The target is the bacterial ferric uptake regulation protein.

Target sequence: MCDRCDYEHLLNRAGLDVTDNRVRVLEVVGNNNYPLSAGDIYQTLERTCSINRVTVYRILDLLVSRGLVDRISTGGRAFYYGMAPNENHRPHPHFYCKRCGQMDCLTPESLNVNSDTLRKTFPGRIDKVEIRVDGLCKNCMK

Starting minibinder sequence: QQLQQLLQQFESEDELYEYMMGLSAEEFERFAARMKEALASSKNKQFKDNFISMKDYVKIKKEKAAQ

This is the structural model for those sequences.
Amino acid sequence: MCDRCDYEHLLNRAGLDVTDNRVRVLEVVGNNNYPLSAGDIYQTLERTCSINRVTVYRILDLLVSRGLVDRISTGGRAFYYGMAPNENHRPHPHFYCKRCGQMDCLTPESLNVNSDTLRKTFPGRIDKVEIRVDGLCKNCMK
Amino acid sequence: QQLQQLLQQFESEDELYEYMMGLSAEEFERFAARMKEALASSKNKQFKDNFISMKDYVKIKKEKAAQ
Repeated sequence: MCDRCDYEHLLNRAGLDVTDNRVRVLEVVGNNNYPLSAGDIYQTLERTCSINRVTVYRILDLLVSRGLVDRISTGGRAFYYGMAPNENHRPHPHFYCKRCGQMDCLTPESLNVNSDTLRKTFPGRIDKVEIRVDGLCKNCMK
Repeated sequence: QQLQQLLQQFESEDELYEYMMGLSAEEFERFAARMKEALASSKNKQFKDNFISMKDYVKIKKEKAAQ
């Protein structure tokens, strides 16, 4: 029926006005099976609409601040963006290829942190655990 | 020429824009001062427009954080 209606609802629940550019950015991030760089998101949108590159970064910053999108570290200065965890999207590890920069989603079962032991031994509040596995993808291994 | 040389410290455009997004307004002004001659001589209008847009956003972001 309407993927756009779903993203509009997400924006409203986050207290954000619905704009075409906000919906479009969220669509690219949410309809993709992999986290994307801001450059990848911009290139995807540039094919179908007139959007400024900086506008993409501004919207991503906003969506991250409101918890709709996760900013995922590569260990360097660049970030990848993916949908934040929700009822249809469990937290999971990510693989990052050091050669080509591709990021993949790994299944939640592929690598686990023993959160029970951590919770019992660490006195602070743990809000989020992120796991990144660095290496070379199949294509870069050749 | 001078723009490309200054930008060589960044491995990609994404690194550059993420770096700029992370600067305070004061830090951005210092970065802009370093870039001034290169920007003035550059024919890359799109980048120059993006640089101005980023400067404006970083300034607004600082003002919102102070509210």

All structures and binding outcomes described here are inferred by computation, not measured.

## Mutant 1

Per the model, L to I at position 16 with N to D at position 50 probably boosts affinity. Binder position 16 makes no steady contact before or after. In helix 4, D50 stays against target V54 but loses the asparagine's hydrogen bond to target N52, while binder Y17 gains contact with V54. These changes do not clearly explain the gain. Both substitutions carry forward into the running best.

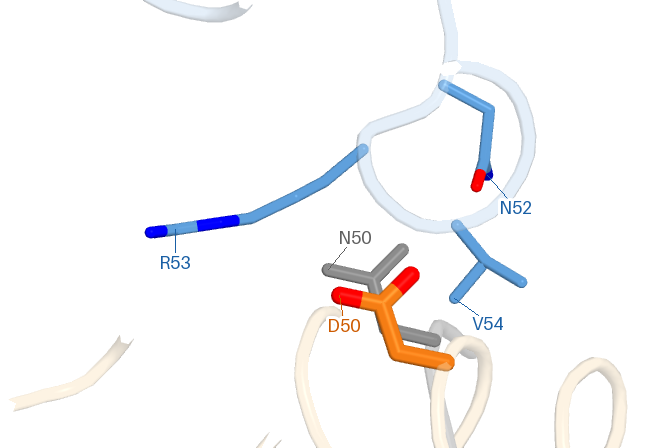
N to D at position 50 near target N52, R53 and V54, with the old side chain gray, the new one orange and target residues blue. Here and below, any dashes link polar atoms that lie close in one sampled model; the text goes by what most predictions agree on, which may be fewer bonds.

## Mutant 2

The variant with Y to E at position 17, E to T at position 18 and Y to W at position 57 is predicted to bind far worse, with no reliable placement on the target. In the running best, binder Y17 lies against target R53, V54 and Y57, binder E18 hydrogen-bonds to target Y81, and binder Y57 to target D61. Both contacting helices may be disturbed at once.

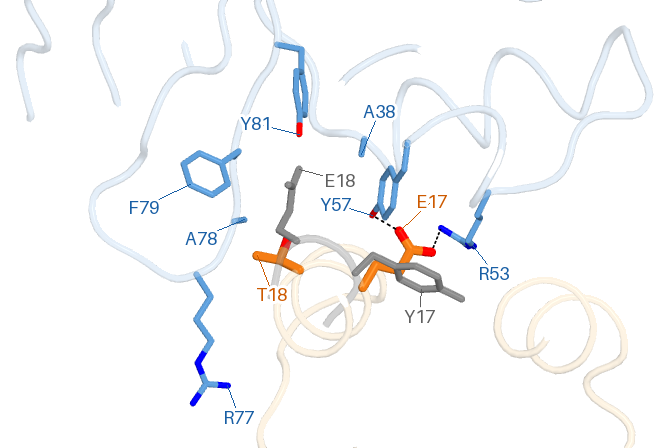
Y to E at position 17 and E to T at position 18, near target R53, Y57, F79 and Y81.

## Mutant 3

Judged against the running best, E to D at position 13 with D to S at position 50 confers greatly diminished predicted binding. Binder E13 ordinarily forms a salt bridge with target R53, and D50 touches target V54. Shorter side chains might reach these partners less easily, but the modelled complex is too uncertain to tell.

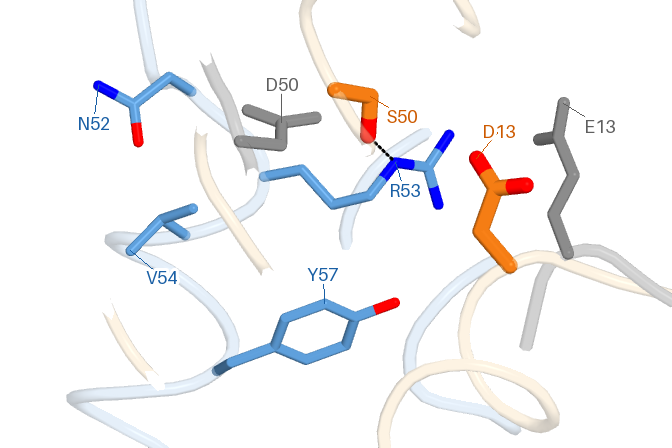
E to D at position 13 and D to S at position 50, near target N52, R53 and V54.

## Mutant 4

With E to G at position 15, Y to L at position 17 and Y to I at position 57, the binder is expected to fall far short of the running best. No convincing docking emerges. Glycine removes the side chain that meets target R77 and A78 and may loosen helix 2, while isoleucine cannot reproduce the tyrosine's hydrogen bond to target D61.

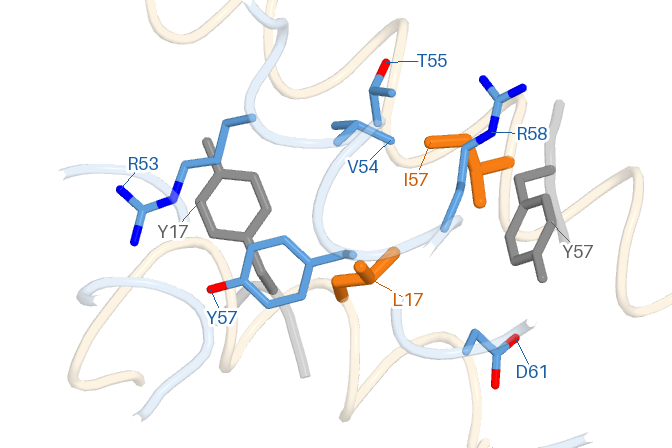
Y to I at position 57 and Y to L at position 17, overlaid on the earlier pose near target R53, V54, R58 and D61.

## Mutant 5

In this model, E to Q at position 15, E to G at position 18 and Y to I at position 57 appear to leave the binder much worse at binding. Its placement is unresolved. Glycine cannot replace the packing of binder E18 against target Y57 and F79, or its hydrogen bond to target Y81, and position 57 again loses its hydroxyl.

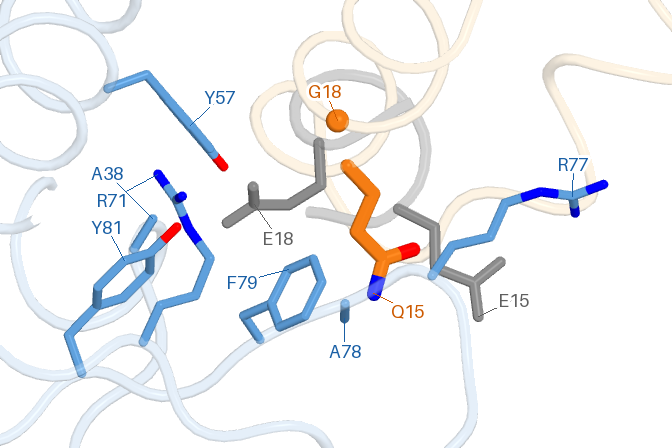
E to G at position 18 and E to Q at position 15, overlaid on the earlier pose near target R77, F79 and Y81.

## Mutant 6

Following E to L at position 18 and M to A at position 21, computed binding is sharply reduced, and the binding mode is uncertain. Leucine offers no side-chain hydrogen bond to target Y81, and alanine is probably too small to cover target Y57 and D61 as binder M21 does.

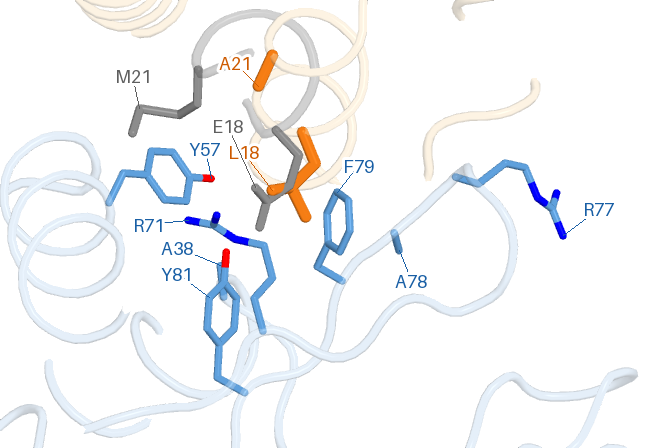
E to L at position 18 and M to A at position 21, near target Y57, F79 and Y81.

## Mutant 7

Per the model, combining Y to N at position 17, S to Q at position 53 and Y to F at position 57 probably lowers affinity greatly. There is no dependable structure to inspect. Phenylalanine keeps the ring but lacks the hydroxyl for target D61; the smaller residue at 17, or the larger one at 53 beside target V54, could matter as much.

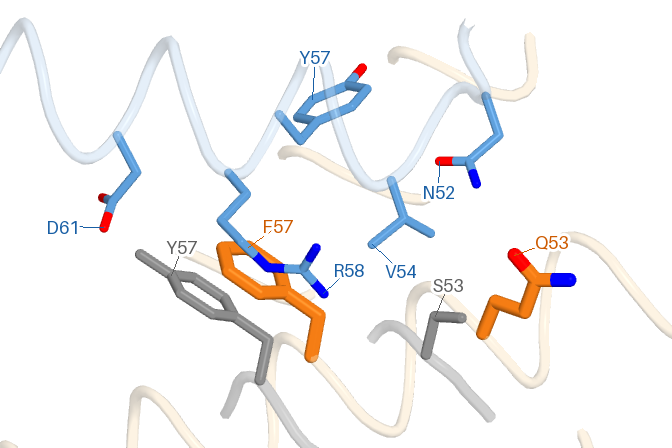
Y to F at position 57 and S to Q at position 53, near target V54, R58 and D61.

## Mutant 8

The variant with E to D at position 15 and Y to T at position 57 is modelled as binding far worse, in no clear orientation. Threonine is probably too short to meet target R58 and D61 as the tyrosine does, and aspartate may fall short of target R77 and A78. Both also tend to weaken helices.

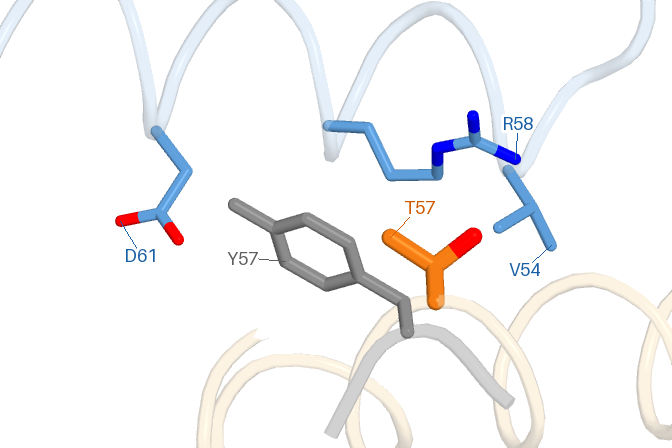
Y to T at position 57, overlaid on the earlier pose near target V54, R58 and D61.

## Mutant 9

Judged against the running best, Y to F at position 17, M to Y at position 21 and Q to K at position 46 confer improved predicted binding. Binder Y21 keeps the methionine's contacts with target Y57 and D61, adds target F79, and hydrogen-bonds to target D61 and R71: a ring bearing a hydroxyl seems suited to this aromatic and charged patch. Where binder Q46 only grazes the target, K46 hydrogen-bonds to target Y42 and forms a salt bridge with target E46.

Binder F17 retains only target R53. The pose shifts, binder D14 trades hydrogen bonds with target S37 and G39 for one with Q43, and binder F10 loses its packing against target R77. All three substitutions carry forward, their individual contributions unresolved.

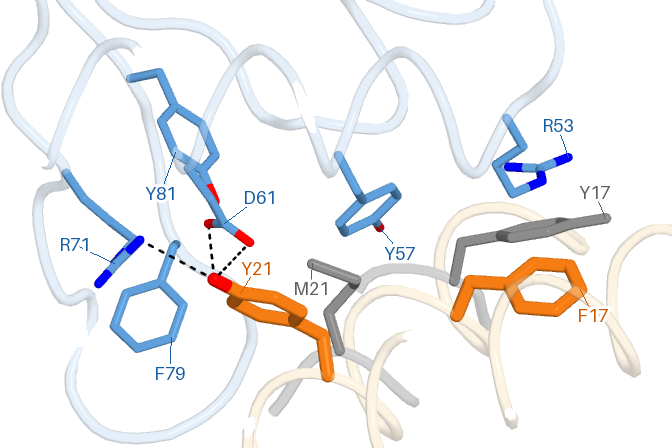
M to Y at position 21 and Y to F at position 17, with the old binder overlaid on the new pose near target R53, D61, R71 and F79.

## Mutant 10

With R to K at position 30, S to G at position 41 and S to L at position 53, the binder is expected to underperform the running best by a wide margin. It cannot be placed reliably. Of the original residues, only S53 touches the target, at V54, where leucine may be too bulky.

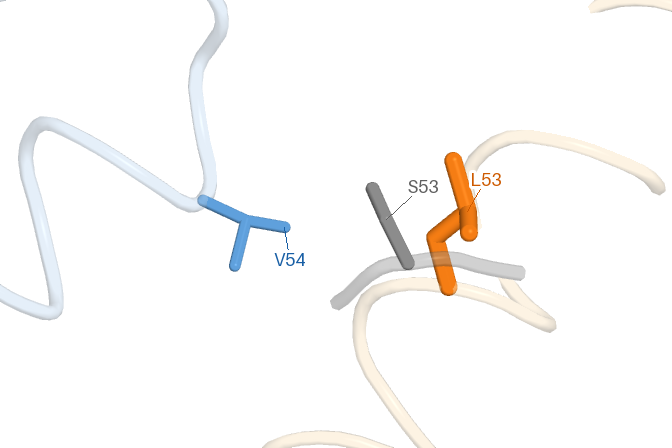
S to L at position 53, beside target V54.

## Mutant 11

In this model, Q to E at position 2, F to L at position 47 and V to L at position 58 appear to leave the binder better at binding. None of these positions steadily contacts the target before or after, so the effect is presumably indirect, perhaps through helix packing. Binder E18 gains a backbone hydrogen bond to target Y57, and binder D50 meets target R53. Target D61 loses its packing with binder Y57 and its salt bridge with binder K61. This mutant becomes the running best.

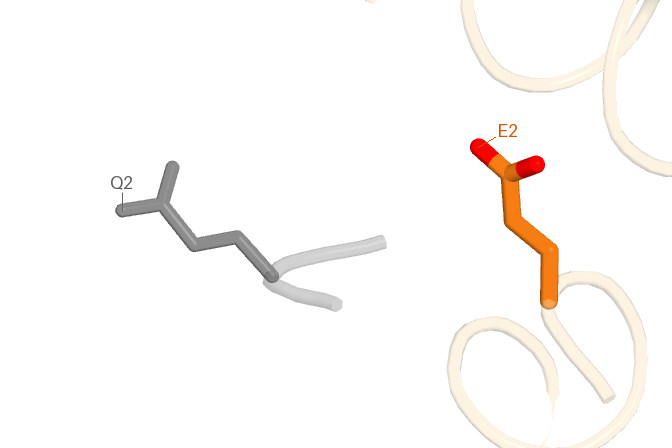
Q to E at position 2, with the old binder overlaid on the new pose and no target residue close enough to draw.

## Mutant 12

Following R to K at position 30, S to G at position 41 and S to L at position 53, now on the new running best, predicted binding is again greatly reduced. Binder L53 still touches target V54, but binder D50 and K61 lose their packing against target R53 and D61, respectively. Leucine may displace helix 4, although a more flexible loop at 41 could also contribute.

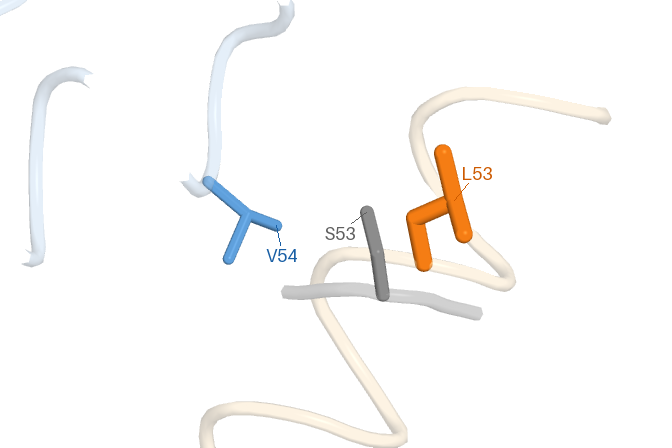
S to L at position 53, next to target V54.

## Mutant 13

Per the model, S to G at position 41, I to A at position 52 and S to L at position 53 probably lower affinity steeply, leaving no trustworthy pose. Binder I52 has no steady target contact to lose. Position 30 is unchanged here, so suspicion falls on the recurring G41 and L53, without separating them.

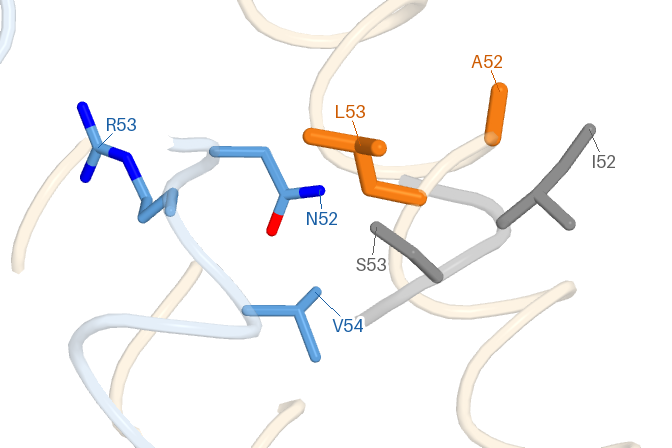
S to L at position 53 and I to A at position 52, near target N52, R53 and V54.

## Mutant 14

The variant with E to W at position 18 and S to M at position 53 is predicted to bind far worse, and its docking is uncertain. In the running best, binder E18 hydrogen-bonds to target S37 and the backbone of target G39. Tryptophan probably fits this polar site poorly, while methionine adds bulk beside target V54.

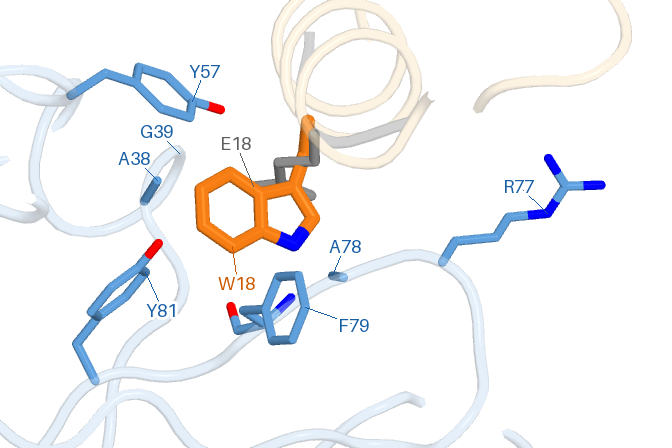
E to W at position 18, overlaid on the earlier pose near target G39, Y57 and A78.

## Mutant 15

Judged against the running best, D to E at position 14 with M to Y at position 54 confers much weaker computed binding, without a settled orientation. Binder D14 links target Q43 and R53, while binder M54 rests against target R53, V54 and Y57. A longer acid may spoil the polar geometry, and a rigid ring may not fit where flexible methionine does.

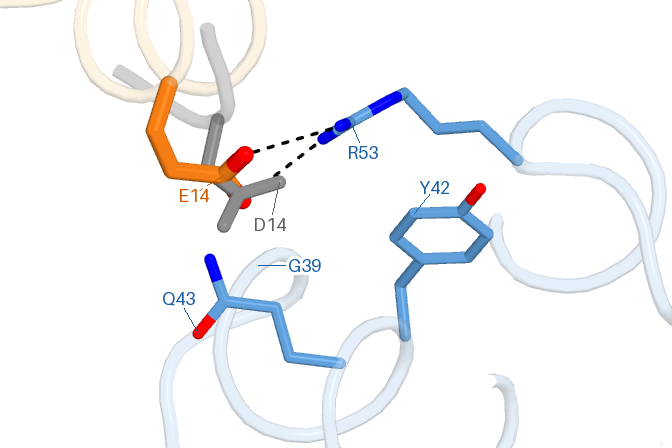
D to E at position 14, near target G39, Y42, Q43 and R53.

## Mutant 16

With F to L at position 10, E to L at position 18 and Y to A at position 21, the binder is expected to trail far behind the running best. No credible complex emerges. Binder F10 only brushes target R77, so the likelier causes are the lost side-chain hydrogen bonds at 18 and 21 and the missing tyrosine ring.

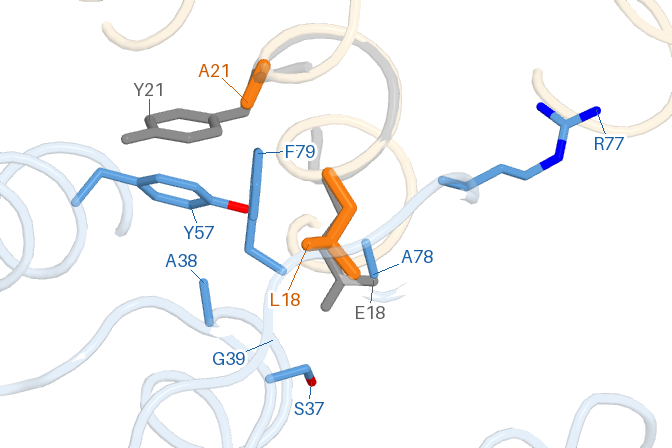
E to L at position 18 and Y to A at position 21, overlaid on the earlier pose near target S37, G39, Y57 and F79.

## Mutant 17

In this model, E to D at position 13 with F to Y at position 17 appears to leave the binder far worse at binding. Binder D13 forms a salt bridge with target R53, which E13 only skims, and Y17 keeps R53 while adding target Y57. However, binder D14 loses target Q43, and binder E18 loses its hydrogen bond to target S37. The local gains seem to cost more valuable contacts along helix 2.

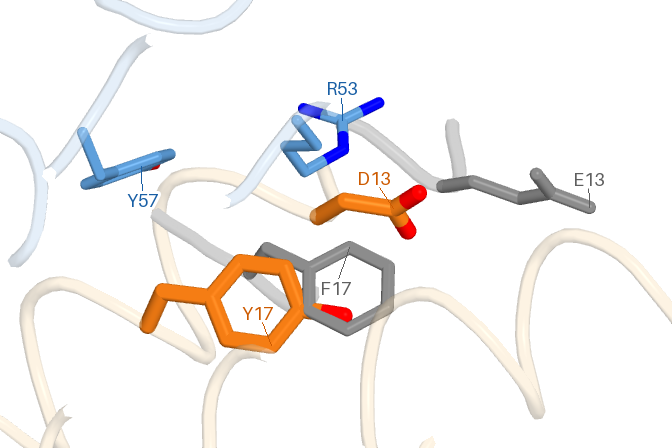
F to Y at position 17 and E to D at position 13, near target R53 and Y57.

## What the predictions favor

The overall best is mutant 11, which includes the substitutions of mutants 1 and 9. It has a confidently modelled interface and is predicted to bind far better than the starting design.

Final sequence: QELQQLLQQFESEDEIFEYMYGLSAEEFERFAARMKEALASSKNKKLKDDFISMKDYLKIKKEKAAQ

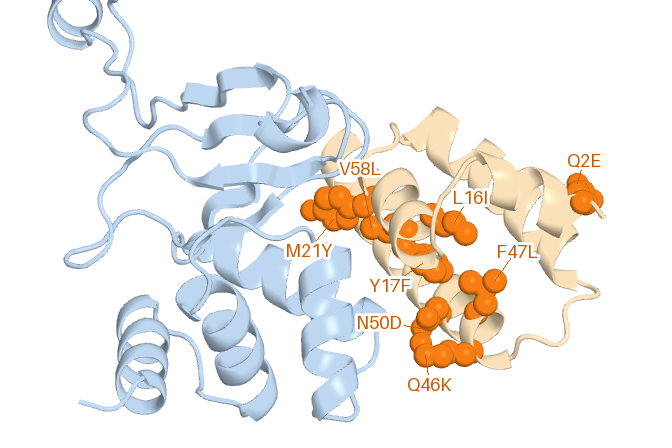
The final complex, with the target pale blue, the binder pale orange and side chains that differ from the start as orange spheres.

On binder helix 2, the predictions favor a short acid at 14 for target Q43 and R53, phenylalanine at 17 against target R53, glutamate at 18 for target S37 and G39, and tyrosine at 21 for target Y57, D61, R71 and F79. On helix 4, they favor lysine at 46 for target Y42 and E46, aspartate at 50 for a salt bridge with target R53, a small residue at 53 and a flexible hydrophobic one at 54 around target V54, and tyrosine at 57 for target R58 and D61.

Because every mutant combines substitutions, these preferences remain inferences. The predictions disfavor designs that remove the hydrogen-bonding groups at 18 or 57, shrink 21, enlarge 14, 53 or 54, or gain local contacts at the expense of hydrogen bonds to target S37 and Q43.